The binder covers a broad surface of the [ribosomal protein bS18]-alanine N-acetyltransferase from Sutterellaceae, where strands bearing hydrophobic and acidic side chains are flanked by helices and by loops rich in aromatic residues and arginines. It is a 126-residue nanobody that makes most of its contacts through its long third binding loop, CDR3, with help from the other loops and the framework.

Target sequence: MTLRFCSATETDLEAISQLDASAFEFPWSFADFEGSLKAGHQFLLLKDDDRLLGFAVYMQIFEQSELLTIAVTPSEQGMGYGKLILNEVLARLAASQAESLFLEVRVSNTRARALYHSVGFQEISSRKGYYPTRDGREDAIVMQKLLGN

Starting nanobody: EVQLVESGGGLVQAGGSLRLFCAASGFTFSDAWMAWLRQAPGKRREWVADINSGGNTYYADSVKDRFTISRDNAKNTVSLQMNSLKPEDTAIYFCARTIPYDDGDSLVPRHRIAYWGQGTQVTVSS

Computed backbone of the complex, before any changes:
Amino acid sequence: MTLRFCSATETDLEAISQLDASAFEFPWSFADFEGSLKAGHQFLLLKDDDRLLGFAVYMQIFEQSELLTIAVTPSEQGMGYGKLILNEVLARLAASQAESLFLEVRVSNTRARALYHSVGFQEISSRKGYYPTRDGREDAIVMQKLLGN
Amino acid sequence: EVQLVESGGGLVQAGGSLRLFCAASGFTFSDAWMAWLRQAPGKRREWVADINSGGNTYYADSVKDRFTISRDNAKNTVSLQMNSLKPEDTAIYFCARTIPYDDGDSLVPRHRIAYWGQGTQVTVSS
């Protein structure tokens, strides 16, 4: 096993899209990932040799940043790769002078909220009805991690 | 290539109305869920309204009953009719493709919006 982080190029988008489709019921499309990459969003990939294990997409505008998505291939979930990817995102944003990282998560996603609390995110607000559900709508919790200079 | 081009912004007096348009290309529009976002000066981008592929709509509390999102699948356009405008509605308005929903069992956060347009400025004077 030879774990490494790298940035994405257009040649990675098919693998990213396939991983996303395996991890989510309603994945981002290939076109969404292509548009995101061309918009200048940062893609962080975790690989074992050439095999994609997981990825994150984030963006930074001056001192503020947003985590847009993060995913781990289903067969590798529960092994700490999500937290490993997240910690690397935080380290890279701190090195690039970001002062904060924001994310949004479903109020019902207690596992994800616990993970983000464990790495120092705090809940700062909510967006009522932001997420559709099968039966209606669910609130988003906005979380923020303050980053050191 | 996904493209979202907003138009119809401008200066309007409080209490007035304005209609925004978004031309979409690069994906199967009739299957897509679409949204409007806005970003007021000094604030983070916020969700305003969305419309699913079946035409069902949902609105943020701050705009409910004043704004109407609609779609025209023949023209690949989504629109936002904004009535009874207030100064706090002043913002850059963005059109976005959104995902239907995410399973609550996901370990990781999921931003609904992967990508949005350049935006159109709406300014509401008092």

Residues are numbered sequentially along each chain, not by an antibody scheme. All structures and changes in binding here come from computation, not measurement.

## Variant 1

In the starting binder, Gly104 grazes target Arg106, Ser108 and Asn109, while Leu107 rests against target Arg111. Would swapping glycine 104 to tyrosine and leucine 107 to arginine make binding worse or better?

Much worse, by prediction, and no reliable bound arrangement emerges. The new arginine may be repelled by target Arg111, or the loop may lack room for a tyrosine. The starting design stays.

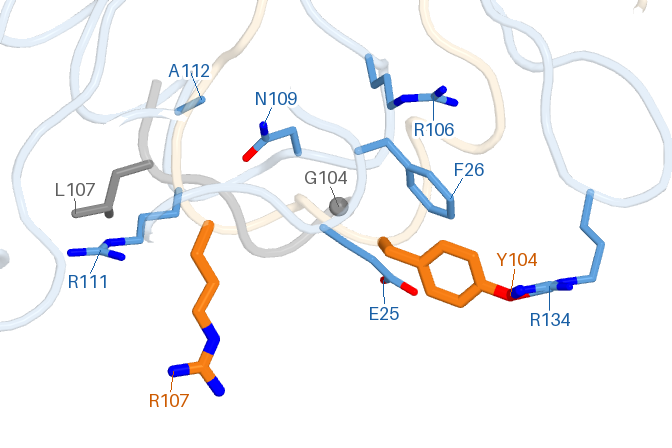
Leucine 107 to arginine and glycine 104 to tyrosine, with old side chains gray, new ones orange, and target residues, including Arg106, Asn109 and Arg111, blue. Each close-up shows one of several predicted models, with close polar atoms joined by dashes; the description keeps to bonds found in a majority of the models.

## Variant 2

Binder His111 lies against target Leu68, their backbones hydrogen-bonded, and binder Tyr115 touches target Gly35. What do histidine 111 to glutamate and tyrosine 115 to aspartate mean for target engagement?

Engagement is predicted to be far weaker, and the binder cannot be placed with confidence. Added negative charge plausibly suits this area poorly, since target Glu66 and Glu104 lie near binder position 111.

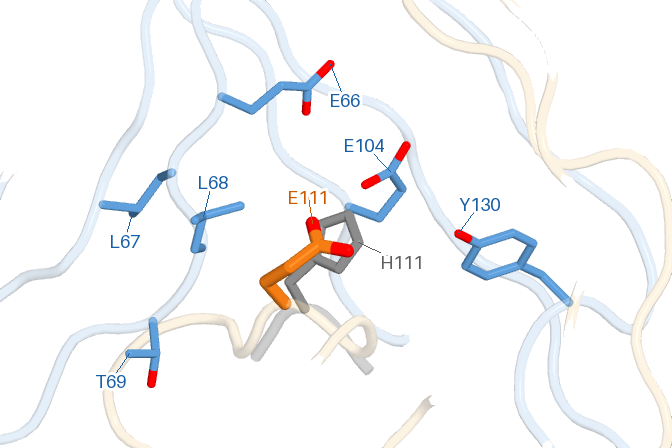
Histidine 111 to glutamate beside target Glu66, Leu68 and Glu104.

## Variant 3

Binder Asp50 forms a salt bridge with target Arg137, and His111 pairs with target Leu68. Binder Arg110 bridges to target Asp20 and also contacts the target's Phe24, Trp28, Thr69 and Tyr131. Would aspartate 50 to methionine, arginine 110 to valine and histidine 111 to tryptophan be a step backward?

Yes, predicted binding worsens sharply. With no trustworthy complex to inspect, the likely costs are two forfeited salt bridges and a bulky ring crowding the target strand.

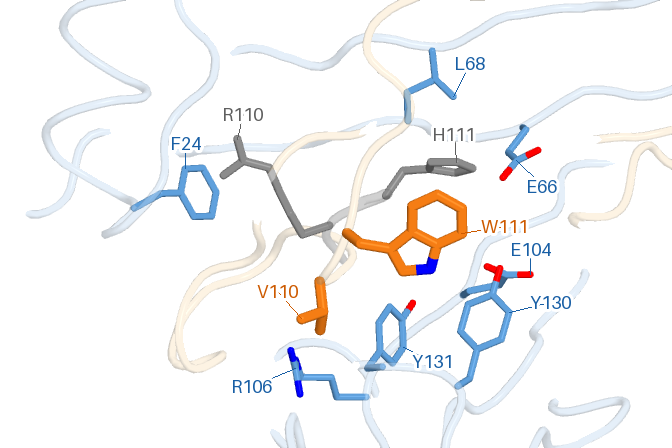
Arginine 110 to valine and histidine 111 to tryptophan near target Phe24, Leu68 and Tyr131.

## Variant 4

Binder Trp33 leans on target Pro132, Asp50 pairs with target Arg137, and Val108 nestles against target Phe24 and Ile70. Do tryptophan 33 to leucine, aspartate 50 to leucine and valine 108 to glutamate weaken or strengthen binding?

They greatly weaken computed binding, leaving the binder's position uncertain. Glutamate would put a charge against hydrophobic side chains, while the other swaps give up a broad ring and a salt bridge. Any of these could contribute.

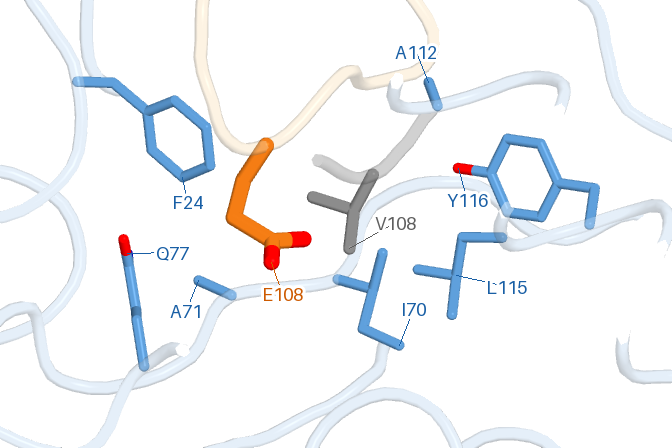
Valine 108 to glutamate beside target Phe24 and Ile70.

## Variant 5

Binder Ile99 touches target Trp28, Val108 meets target Phe24 and Ile70, and Arg110 reaches past target Phe24 and Trp28 to Asp20. Should I prioritize a binder with isoleucine 99 to tryptophan, valine 108 to leucine and arginine 110 to leucine?

No, expected binding falls steeply, and no convincing complex is found. Leucine can mimic arginine's hydrocarbon stem but not its charged tip, and the two enlarged side chains may not fit.

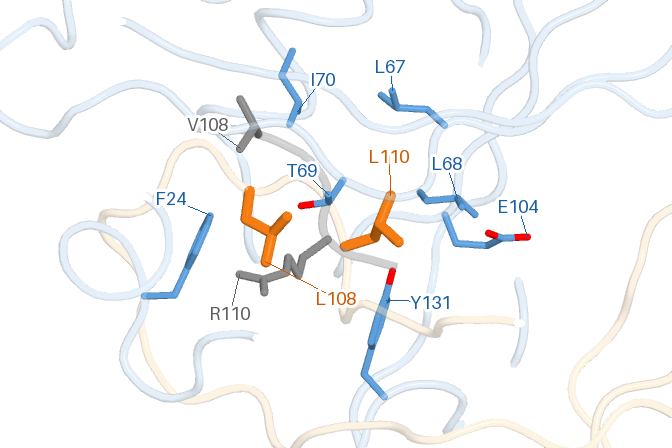
Arginine 110 to leucine and valine 108 to leucine near target Phe24, Thr69 and Ile70.

## Variant 6

Binder Arg97 makes a salt bridge with target Asp32, Gly104 skims target Arg106 and its neighbours, and the Ser106 backbone hydrogen-bonds to target Asn109. Hypothetically, would arginine 97 to tyrosine, glycine 104 to lysine and serine 106 to glycine make a worse binder or a better one?

A far worse one, as modelled, without a dependable placement. Possible causes include the missing salt bridge, a lysine close to target Arg106, and a floppier loop around the new glycine.

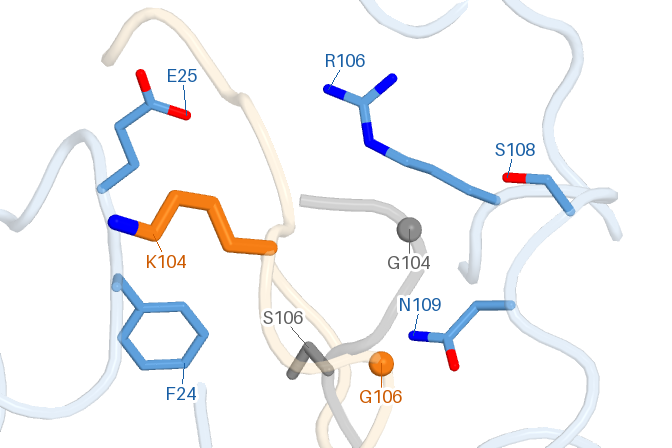
Serine 106 to glycine and glycine 104 to lysine near target Arg106, Ser108 and Asn109.

## Variant 7

Binder Tyr101 sits against target Pro132 and Arg134, and His111 runs alongside target Leu68. What follows for engagement from tyrosine 101 to phenylalanine and histidine 111 to arginine?

Weaker engagement is predicted. The phenylalanine contacts target Phe26, Thr133 and Arg134. The arginine keeps the backbone pairing and gains salt bridges to target Glu66 and Glu104, but also approaches target Arg127. That repulsion, or the loss of the tyrosine hydroxyl, may outweigh the new bridges.

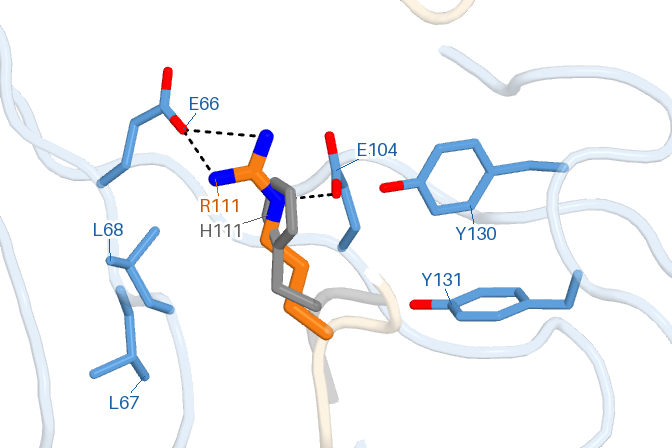
Histidine 111 to arginine among target Glu66, Leu68 and Glu104.

## Variant 8

Binder Leu107 contacts target Arg111, Pro109 contacts target Val105 and Tyr116, and Ala114 contacts target Trp28 and Asp32. Would leucine 107 to aspartate, proline 109 to phenylalanine and alanine 114 to isoleucine set the binder back?

No, this is a predicted step forward, and all three swaps enter the best design so far. Asp107 lies against target Val72 and Gln77, pairs backbones with Val72, and hydrogen-bonds to the backbone of target Gly78 and Gly82. Phe109 settles among target Leu67, Leu68, Thr69 and Leu103 and forms a backbone hydrogen bond with target Ile70. Ile114 keeps the alanine's partners.

Elsewhere, binder Gly104 takes over the bond to target Asn109 from Ser106, while binder Val2 and Val108 lose touch with target Ala31 and Ile70, respectively. Backbone amides suit a carboxylate, and leucines suit an aromatic ring, so both probably help, though no swap is tested alone.

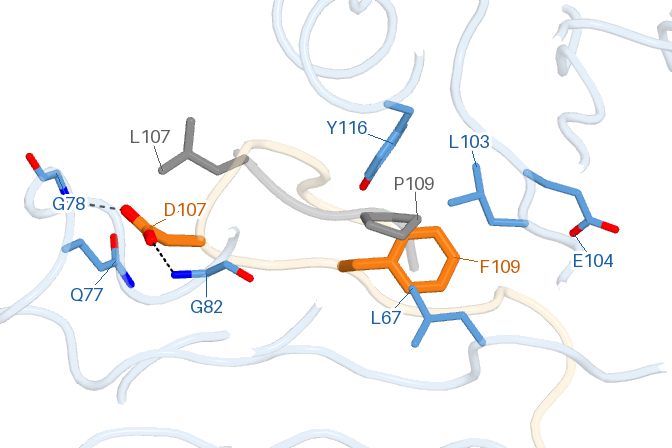
Proline 109 to phenylalanine and leucine 107 to aspartate with target Leu67, Gln77, Gly78, Gly82 and Leu103.

## Variant 9

Binder Pro100 touches target Phe26, Asp107 now bonds to target Gly78 and Gly82, and Phe109 sits among the target's leucines. Do proline 100 to phenylalanine, aspartate 107 to leucine and phenylalanine 109 to valine weaken or strengthen binding?

They weaken it severely in the prediction. Phe100 adds contacts with target Pro132 and Thr133, but Leu107 turns back to target Arg111. Val109 keeps the bond to target Ile70 while trading the leucines for target Val105 and Tyr116. The added packing apparently cannot replace what the aspartate and the ring at 109 provide.

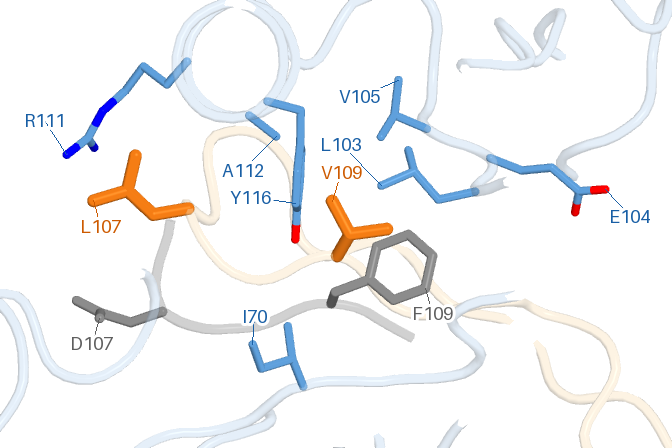
Phenylalanine 109 to valine and aspartate 107 to leucine near target Ile70, Val105, Arg111 and Tyr116.

## Variant 10

In the best design so far, Ser106 rests on target Leu115, and Tyr115 only brushes target Asp32. Should I put serine 106 to arginine with tyrosine 115 to serine high among the binders to make?

Yes, predicted binding rises, and both swaps are carried forward. Binder Arg106 hydrogen-bonds to the backbone of target Ala23, while Ser115 makes no lasting contact. Arginine's long reach may supply the gain, and the tyrosine seems to have little to lose, but their effects cannot be separated.

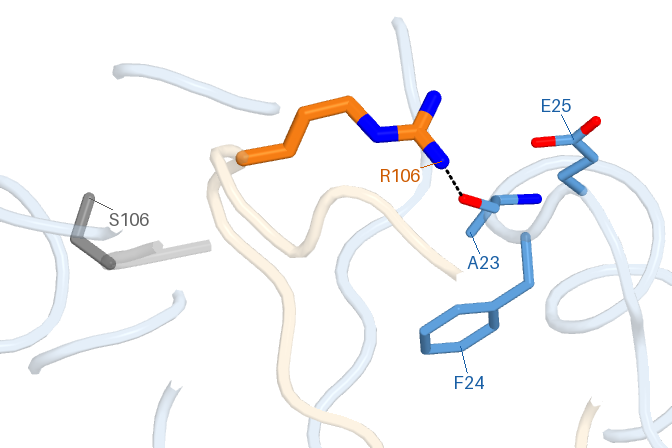
Serine 106 to arginine near target Ala23, Phe24 and Glu25, with the old binder overlaid on the new pose.

## Variant 11

Binder Pro100 meets target Phe26. Binder Arg112 lies along target Tyr130, Tyr131 and Pro132 and bonds to the Tyr130 backbone, close to the like charge of target Arg137. Would proline 100 to leucine and arginine 112 to leucine leave binding worse or better?

Far worse, according to the prediction, which yields no credible complex. The arginine's hydrogen bond and packing may be worth more than its repulsion costs, and proline's rigidity may help shape CDR3.

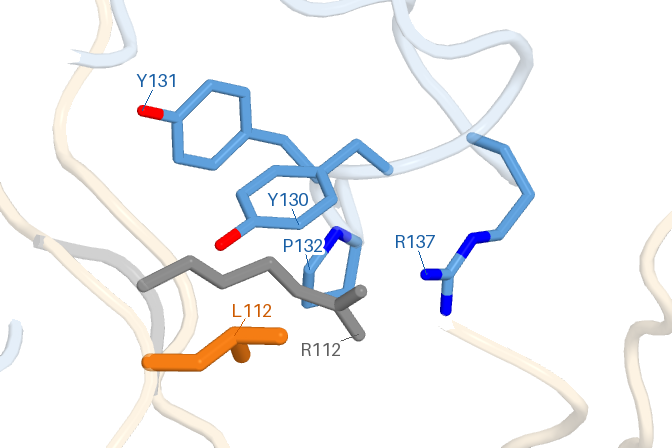
Arginine 112 to leucine beside target Tyr130, Tyr131, Pro132 and Arg137.

## Variant 12

Binder Ile99 brushes target Phe26, Pro100 presses on it, and Tyr101 spans target Phe26, Pro132, Thr133 and Arg134. How does engagement respond to isoleucine 99 to glutamate, proline 100 to phenylalanine and tyrosine 101 to threonine?

It is expected to be much weaker. Glu99 and Phe100 meet target Phe26 much as their predecessors do, but Thr101 holds no steady contact. Losing the ring that links two target loops is the most visible explanation, although the other swaps may add to it.

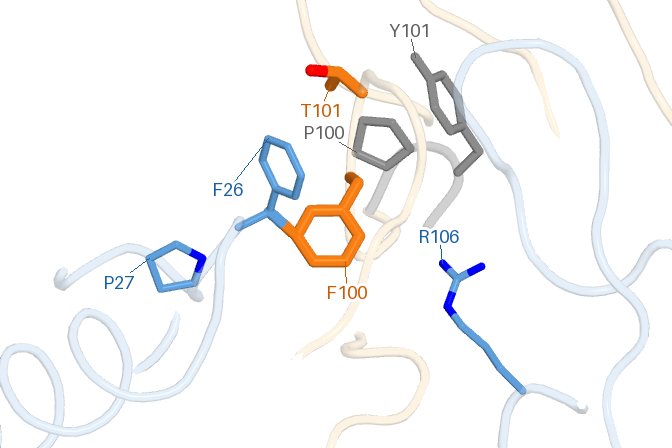
Tyrosine 101 to threonine and proline 100 to phenylalanine near target Phe26, Pro27 and Arg106, with the old binder overlaid on the new pose.

## Variant 13

Binder Tyr101 lies between target Phe26 and the Pro132 loop, while Asp107 now touches target Gln77 and bonds to the backbone of target Gly78. Would tyrosine 101 to phenylalanine and aspartate 107 to asparagine be a step backward?

Yes, modelled binding worsens. Phe101 keeps every partner except target Thr133, and Asn107 only grazes target Val72 and Gln77, without the Gly78 bond. New contacts from binder Phe109 and Arg110 to target Thr69 do not compensate. A neutral amide probably suits this backbone site less well than a carboxylate.

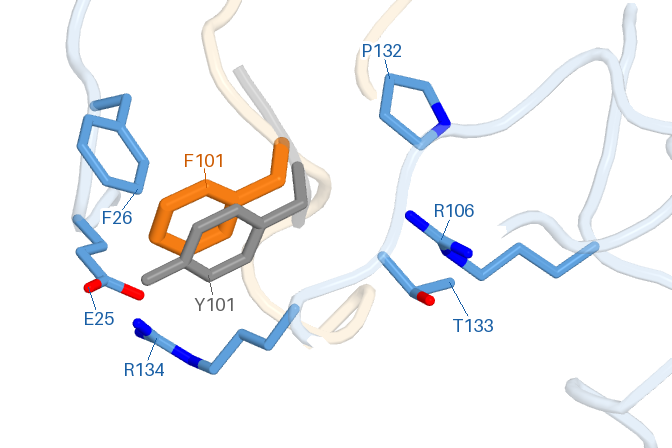
Tyrosine 101 to phenylalanine among target Phe26, Pro132, Thr133 and Arg134.

## Variant 14

Binder Tyr58 covers target Gly129 and Arg137, Phe109 occupies the target's leucine patch, and His111 hydrogen-bonds to target Glu66 and Leu68. Do tyrosine 58 to glutamine, phenylalanine 109 to glutamate and histidine 111 to leucine loosen or tighten binding?

They loosen predicted binding greatly. Glu109 leaves the leucines for a salt bridge with target Arg106 and hydrogen bonds nearby. Gln58 loses target Gly129, and Leu111 loses the bond to target Glu66 while keeping its backbone pairing. Binder Val108 and Arg110 also shed contacts, suggesting that the new polar bonds come at the expense of the loop's overall fit.

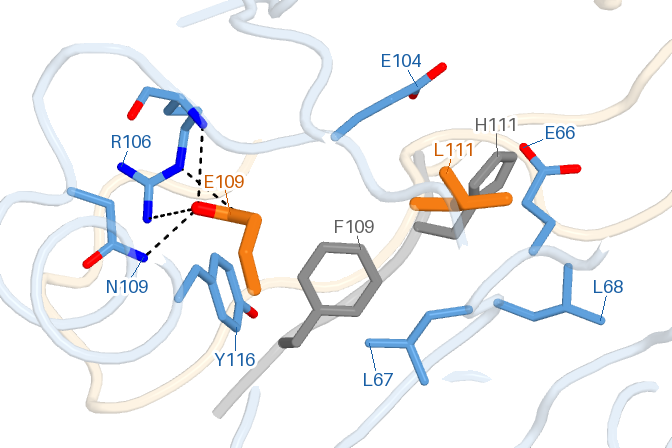
Phenylalanine 109 to glutamate and histidine 111 to leucine near target Glu66, Leu68, Arg106 and Tyr116.

## Variant 15

Binder Tyr101 contacts target Phe26 and Pro132 through Arg134, and Asp107 engages target Gln77 and Gly78. Should I prioritize tyrosine 101 to phenylalanine with aspartate 107 to histidine?

No, computed binding falls. Phe101 retains all four partners, whereas His107 touches target Gln77 without bonding to Gly78. Binder Arg106 also comes against the like-charged target Arg111. The lost hydrogen bond is a plausible cause, but every variant with Phe101 fares worse, so the missing hydroxyl may matter too.

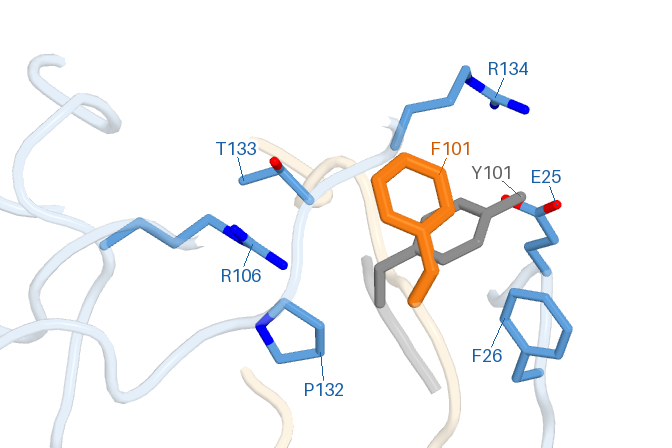
Tyrosine 101 to phenylalanine beside target Phe26, Pro132, Thr133 and Arg134.

## Variant 16

Binder Asp107 bonds to target Gly78, Ile113 skims target Tyr130, and Ile114 rests on target Trp28 and Asp32. Would aspartate 107 to leucine, isoleucine 113 to leucine and isoleucine 114 to alanine make binding worse or better?

Much worse, as predicted. Leu107 again turns to target Arg111, Leu113 makes only glancing contacts, and Ala114 keeps target Trp28 but loses Asp32. Since binder Phe109 remains, the drop suggests that its ring is not enough by itself, and that Asp107, Ile114 or both contribute.

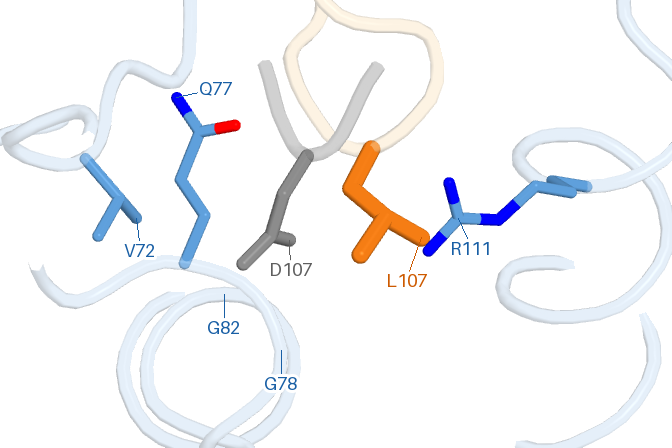
Aspartate 107 to leucine with target Gln77, Gly78 and Arg111.

## Variant 17

Binder Asp107 and Arg112 hydrogen-bond to the target backbone at Gly78 and Tyr130, respectively. What consequence for engagement would you predict from aspartate 107 to asparagine and arginine 112 to glutamate?

Far weaker engagement is expected, with no reliable placement. Glutamate might seem a good partner for nearby target Arg137, but it is shorter than arginine and cannot donate the hydrogen bond to target Tyr130. Neutralizing binder position 107 probably adds to the loss.

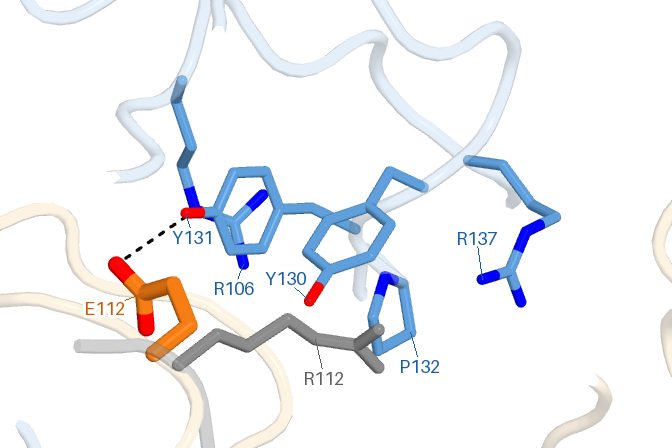
Arginine 112 to glutamate near target Tyr130, Tyr131, Pro132 and Arg137.

## What this target favors

The best design overall is variant 10, predicted to bind far better than the start and modelled with a confident interface. It carries serine 106 to arginine, leucine 107 to aspartate, proline 109 to phenylalanine, alanine 114 to isoleucine and tyrosine 115 to serine.

Final nanobody: EVQLVESGGGLVQAGGSLRLFCAASGFTFSDAWMAWLRQAPGKRREWVADINSGGNTYYADSVKDRFTISRDNAKNTVSLQMNSLKPEDTAIYFCARTIPYDDGDRDVFRHRIISWGQGTQVTVSS

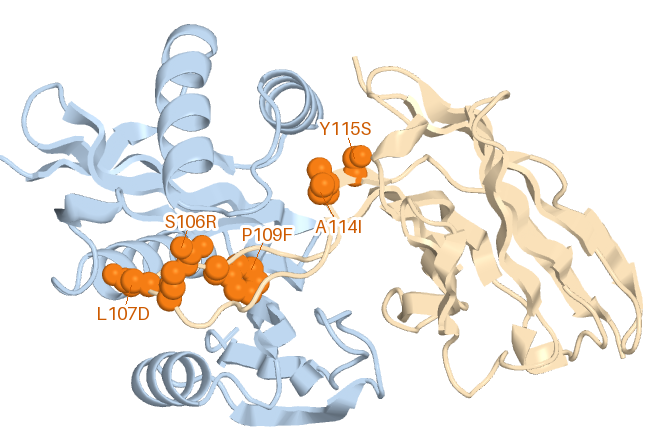
The whole final complex, with the target pale blue, the binder pale orange, and side chains that differ from the start as orange spheres.

The predictions favor an interface carried by CDR3, though each preference is inferred from grouped swaps. Binder position 107 suits an aspartate facing the target's Gly78 backbone, and 109 suits an aromatic ring against target Leu67, Leu68 and Leu103. Arginines are favored at 106, 110 and 112, reaching target Ala23, Asp20 and Tyr130, respectively. Around them, the binder does best with Pro100, Tyr101, a small Gly104, His111, and hydrophobic Val108 and Ile114, while keeping the salt bridges of Asp50 and Arg97.

The predictions disfavor designs that remove the carboxylate at binder position 107, put acids at 108, 109 or 111, shrink the rings at 101 or 109, or replace Arg110 or Arg112. Extra salt bridges alone do not ensure better predicted binding when existing packing and hydrogen bonds are disturbed.